Designing a minibinder against a DUF488 domain-containing protein

The target is a DUF488 domain-containing protein from Bacilli.

Target sequence: MTIEIQRIYENNQSEGTRILVDRVWPRGISKEDANLDFWLKELAPTTELRKWFNHDPKLYAAFKEKYAKELRDNESQKEAFEKLKSIISNTENDVILLFAAKDEQHNQAVVLQDLLN

Starting binder: NHLNGAGLSYYQQQFYQEMKGVDEENKKRDAKFEKNKKIIKKALAKTKDPKKKKLAKYLLAYGDRLEDEEFDELLKELLQ

The two are predicted to dock like this:
Amino acid sequence: MTIEIQRIYENNQSEGTRILVDRVWPRGISKEDANLDFWLKELAPTTELRKWFNHDPKLYAAFKEKYAKELRDNESQKEAFEKLKSIISNTENDVILLFAAKDEQHNQAVVLQDLLN
Amino acid sequence: NHLNGAGLSYYQQQFYQEMKGVDEENKKRDAKFEKNKKIIKKALAKTKDPKKKKLAKYLLAYGDRLEDEEFDELLKELLQ
Repeated sequence: MTIEIQRIYENNQSEGTRILVDRVWPRGISKEDANLDFWLKELAPTTELRKWFNHDPKLYAAFKEKYAKELRDNESQKEAFEKLKSIISNTENDVILLFAAKDEQHNQAVVLQDLLN
Repeated sequence: NHLNGAGLSYYQQQFYQEMKGVDEENKKRDAKFEKNKKIIKKALAKTKDPKKKKLAKYLLAYGDRLEDEEFDELLKELLQ
């Protein structure tokens, strides 16, 4: 079992247990087209952290540390992270963490993948 | 789906409840944002305040990725 990440708008959808990790539903995609098994919106970075990061690659190292701290300290995010780990341990399939951000190297899904490896 | 195990049944049930009406809600959010884009563009064209110009441009570029409460607060600020 592997933990993969994929942008949700990618036409060639990866097979497996498909989990959206954005707080806000991605614009312009239907439930049917998203083809999700789960949506863990409480897992996403807080609004404050997301605004601070603002897609800036220069802030990514600090973003990773701050987001990891949120997942340990914030009750709702902590619970969502435990739910994610439970899903991973109970599936026989690869897990695909889905995100909407255009920067495929500097986003919360990459951080989650790193924390789970 | 590709899931196994009794524990996943519980999470899958929660997921189905969370997804009820999501397409209808997202359609409304998208339509509201398209209306607000027109309002924001008009405000950008009218204002001479550099802070409001910057805010309008931010909302046009990133507004569809903001939570509704945050968007509404910033839109109110723009229109004051």

All structures and binding effects here are computed predictions, not measurements.

Problem: Binder loop residue E67 rests against target R23 and hydrogen-bonds to T47. True or false: E67R is predicted to bind less tightly than the starting design.

Solution: False; predicted binding is roughly equal, so the start remains the current lead. R67 sits near the like-charged target R23, but new contacts, including binder E70 with target T47, may compensate.

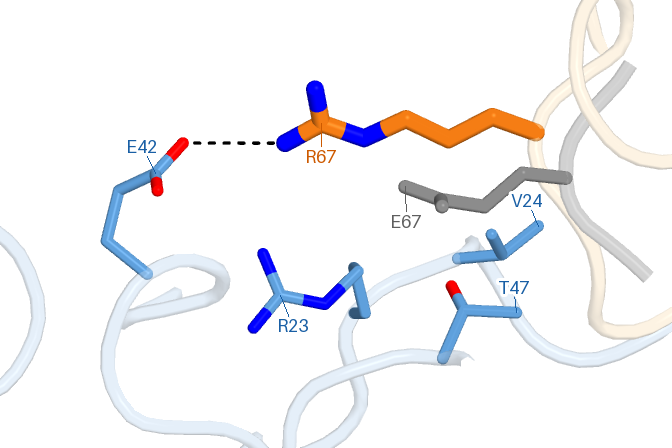
E67R, with the old side chain gray, the new one orange, and target R23, V24, E42 and T47 blue. Here and below, any dashes link polar atoms that lie close in one sampled model; the text counts only contacts that most of the models share.

Problem: F15, in the binder's first helix, nestles against target L36, D37, F38 and W39. Is the F15V candidate a stronger binder than the current lead?

Solution: No, it is predicted to be weaker, and F15 stays. Valine cannot be placed reliably, though it is probably too small to cover this patch.

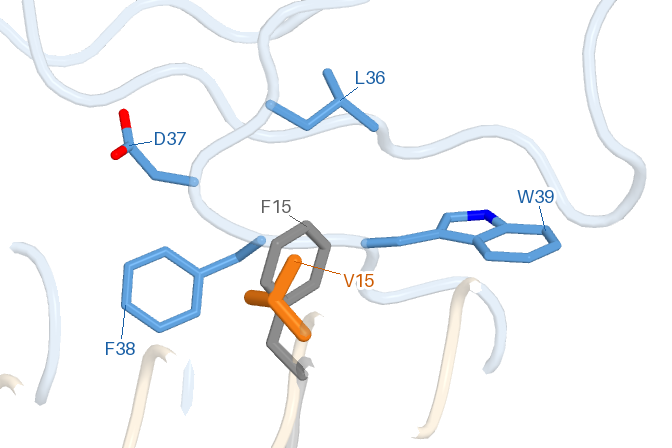
F15V beside target L36, D37, F38 and W39.

Problem: Binder loop residue L3 leans on target F38. What would you expect from L3S?

Solution: Expect roughly unchanged binding; L3 stays. Serine finds no lasting partner, suggesting that the leucine contact contributes little.

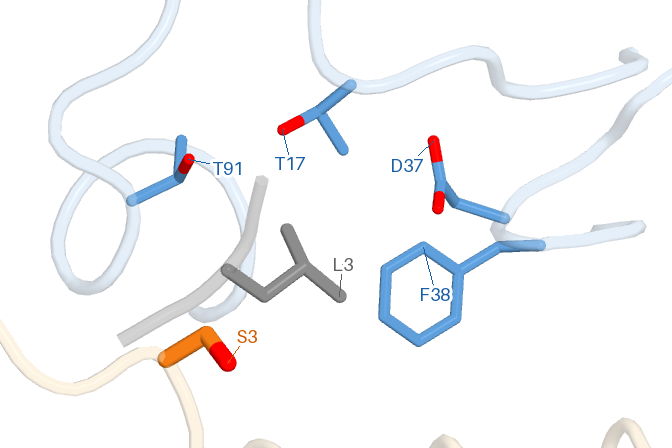
L3S with target T17, D37, F38 and T91.

Problem: Binder loop residue L66 only grazes target V24 and R50. Does L66Y bind more tightly than the current lead?

Solution: Yes, predicted binding is tighter, and L66Y is carried forward. Tyrosine lies against target T47, while binder Y58 gains contact with target K51 and N54. The larger ring probably helps seat this region, although binder Q12 loses a hydrogen bond.

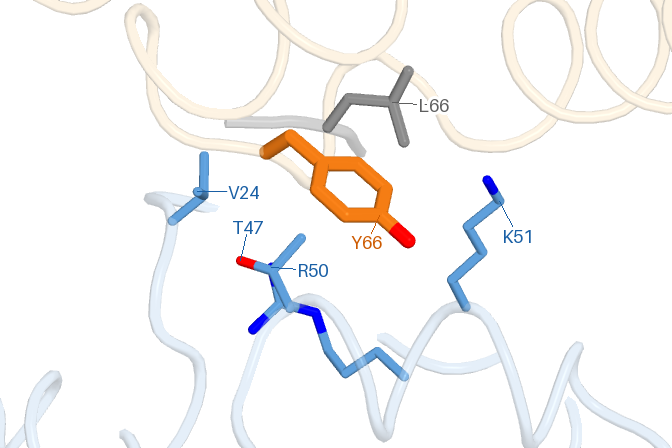
L66Y among target V24, T47, R50 and K51.

Problem: Binder loop residue H2 brushes target N93. Does binding get worse or better with H2N?

Solution: Most likely neither, by prediction, so H2 stays. Asparagine makes no persistent contact, and there was apparently little to lose.

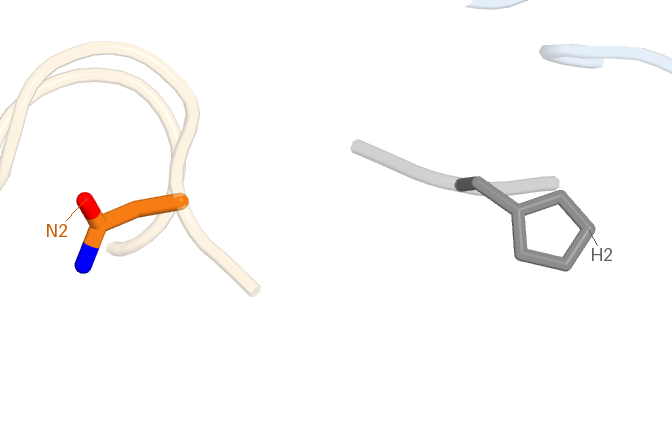
H2N, with the old binder overlaid on the new pose and no target residue near enough to draw.

Problem: V22, in the binder's second helix, fits against target W25 and K31. Could you say whether V22A is a favourable replacement?

Solution: It is predicted to be strongly unfavourable, and V22 stays. Alanine loses hold of the target, and binder M19 loses its backbone hydrogen bond to target K31. Trimming the side chain probably leaves a hydrophobic gap.

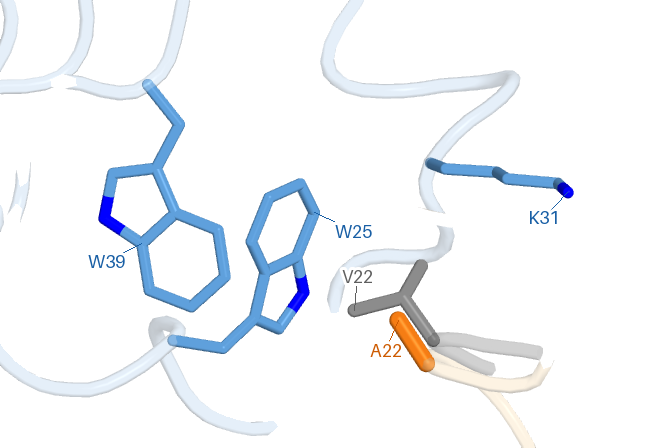
V22A beside target W25, K31 and W39.

Problem: Y11, in the binder's first helix, touches target F38, K83 and I87. True or false: Y11D binds less tightly than the current lead.

Solution: True, modelled binding weakens, so Y11 stays. Aspartate still touches target F38 and forms a salt bridge with K83, but both it and binder L8 lose target I87. The charge pair seemingly cannot replace the ring's broad coverage.

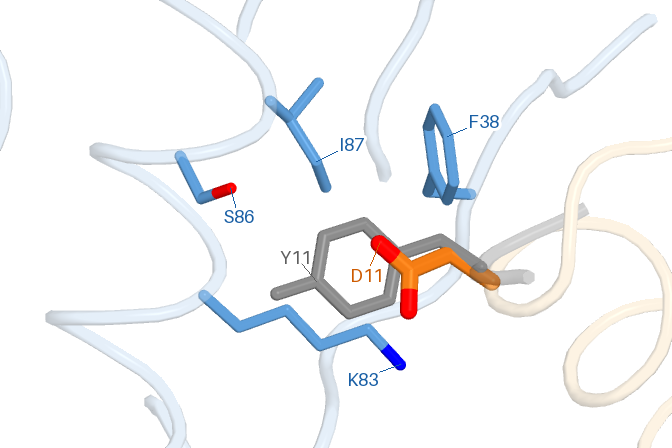
Y11D with target F38, K83, S86 and I87.

Problem: Binder loop residue R65 forms a salt bridge with target D22. Is the R65K candidate a stronger binder?

Solution: No, it is predicted to be equivalent, and R65 stays. The lysine's backbone hydrogen-bonds to target R50, while binder D64 loses its salt bridge to target R27. Another long, positive side chain appears to serve equally well.

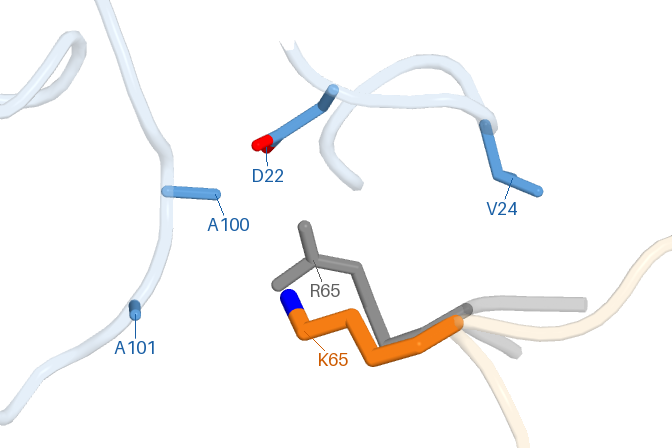
R65K near target D22, V24, A100 and A101.

Problem: Q12, in the binder's first helix, lies against target F38. What would you expect from Q12L?

Solution: Expect much the same binding; Q12 stays. Leucine meets the same ring, which seems to accept either neighbour.

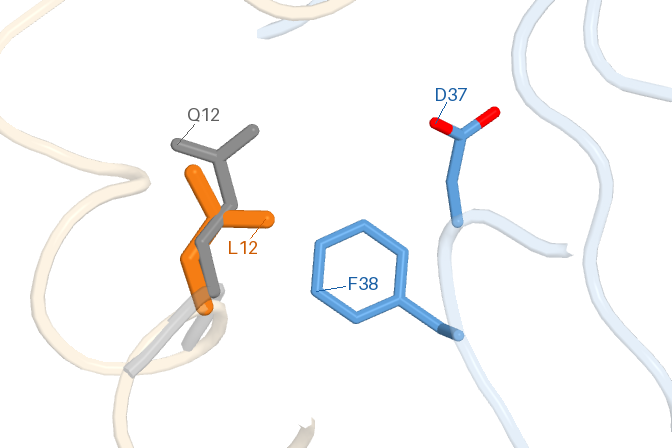
Q12L beside target D37 and F38.

Problem: L74, in the binder's fourth helix, contacts target K51. Does L74Y bind more tightly than the current lead?

Solution: No; computed binding is weaker, and L74 stays. Tyrosine still touches target K51. Binder R65 loses its salt bridge to target D22, but the contacts offer no clear explanation.

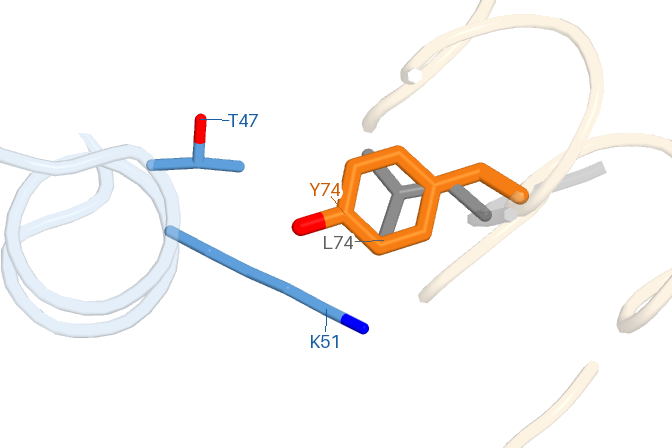
L74Y with target T47 and K51.

Problem: In the same binder helix, E70 hydrogen-bonds to target T47 and pairs with the charge of R50. Does binding get worse or better with E70N?

Solution: Worse, the prediction says, so E70 stays. The shorter, neutral asparagine only skims target T47, and binder Y66 loses its contact there. Glutamate's reach and charge probably both matter.

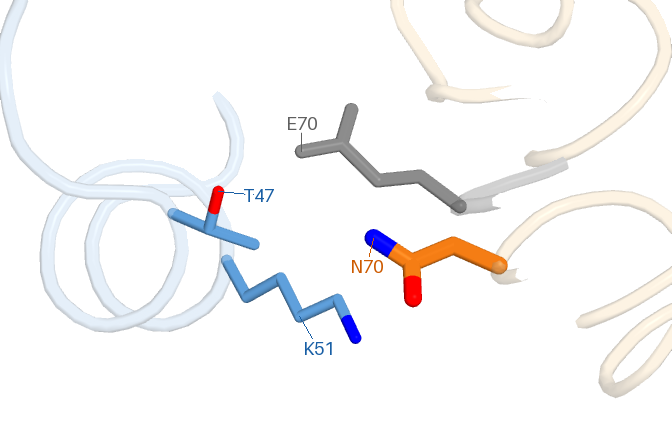
E70N near target T47 and K51, with the old binder overlaid on the new pose.

Problem: N1, at the binder's tip, has no lasting contact with the target. Is N1H a favourable replacement?

Solution: It is predicted to be neutral, and N1 stays. Histidine finds no partner either, presumably because this position lies outside the interface.

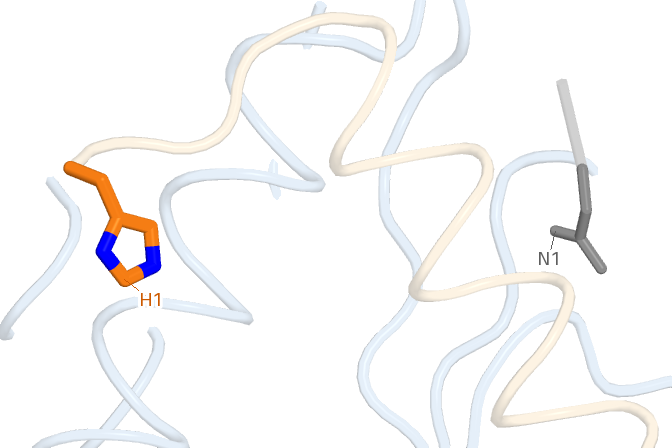
N1H, with the old binder overlaid on the new pose and no target residue near enough to draw.

Problem: D30, in the binder's second helix, touches target R27 and forms a salt bridge with it. True or false: D30L binds less tightly than the current lead.

Solution: False; it is predicted to bind more tightly, and D30L is carried forward. Leucine still lies along target R27, while binder R29 gains contact with target V24 and a hydrogen bond to the W25 backbone. Binder V22 also reaches target W39. Nonpolar contact with arginine's hydrocarbon stem may be worth more here than the charge pair.

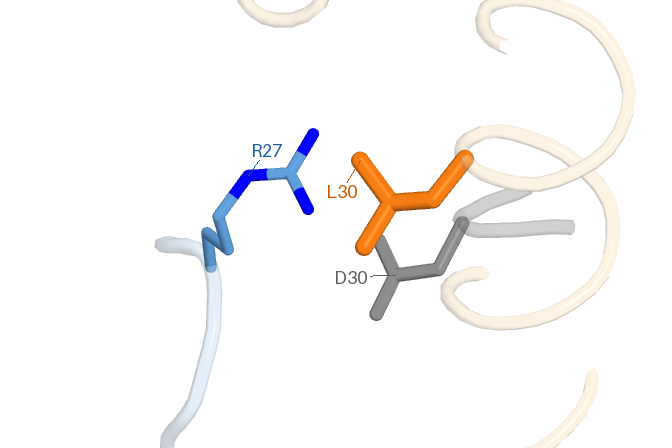
D30L beside target R27.

Problem: Binder R65 now hydrogen-bonds through its backbone to target R50. Is the R65S candidate a stronger binder?

Solution: No, it is predicted to be far weaker, and R65 stays. Serine only grazes target V24 and R50. Since lysine is tolerated on an earlier lead, length or positive charge may hold this loop in place.

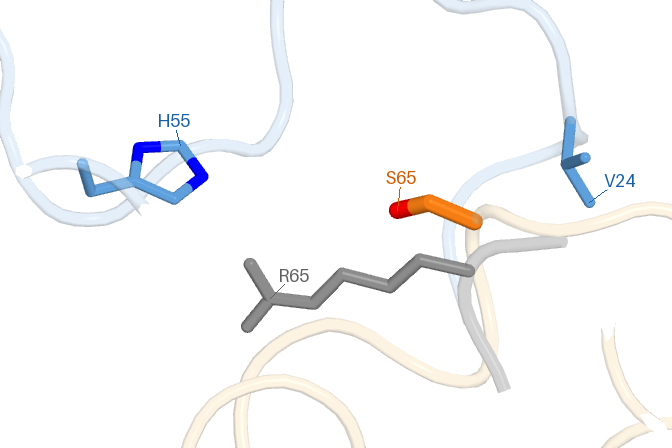
R65S with target V24 and H55.

Problem: Binder V22 now sits against target W25, K31 and W39. What would you expect from V22Q?

Solution: Expect weaker binding; V22 stays. Glutamine keeps only target W39, and binder M19 and D23 lose their hydrogen bonds to target K31. A longer, polar side chain probably fits this site poorly and unsettles its neighbours.

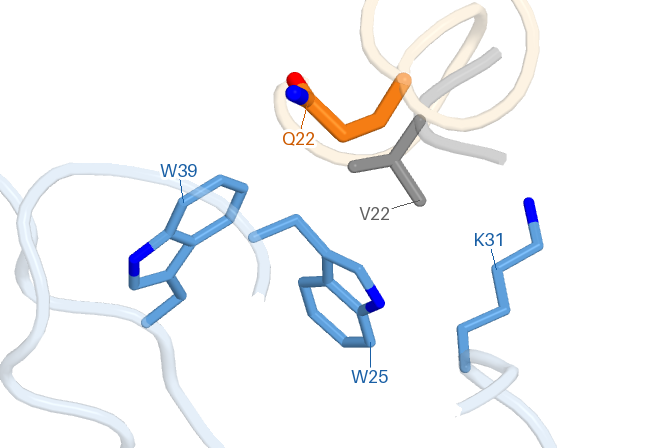
V22Q among target W25, K31 and W39.

Problem: E18, in the binder's first helix, scarcely reaches target W39. Does E18Q bind more tightly than the current lead?

Solution: Yes, modelled binding is tighter, and E18Q is carried forward. Glutamine settles against target W39 and hydrogen-bonds to its backbone. Its amide can donate a hydrogen bond where glutamate's carboxylate cannot, which plausibly explains the gain.

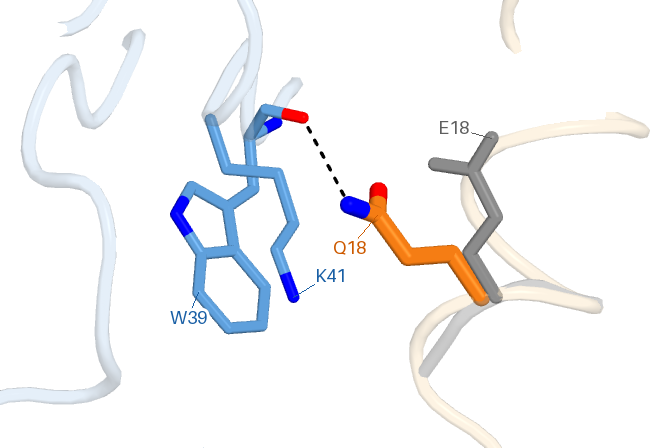
E18Q beside target W39 and K41.

The best design overall combines L66Y, D30L and E18Q. It is predicted to bind far better than the start, with a confidently modelled interface.

Final binder: NHLNGAGLSYYQQQFYQQMKGVDEENKKRLAKFEKNKKIIKKALAKTKDPKKKKLAKYLLAYGDRYEDEEFDELLKELLQ

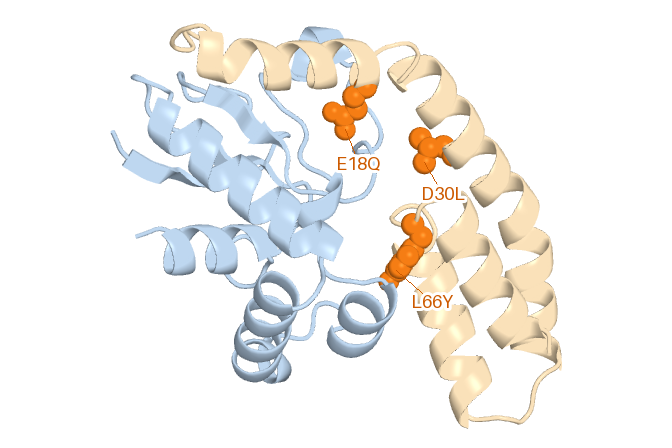
The final complex, with the target pale blue, the binder pale orange and the replaced side chains as orange spheres.

What, then, does this target want? In the binder's first helix, the predictions favour aromatic rings at 11 and 15, around target F38, and an amide at 18 for the target's W39 backbone. In the second, they favour compact, hydrophobic valine at 22, against target W25, K31 and W39, and leucine at 30, along target R27. Farther along the binder, they favour a long, positive side chain at 65, then tyrosine at 66 and glutamate at 70 facing target T47 and R50.

The predictions argue against shrinking binder positions 15, 22 or 65, and against aspartate at 11, glutamine at 22, asparagine at 70 or tyrosine at 74. The replacements tried at binder positions 1, 2, 3, 12 and 67 make little predicted difference.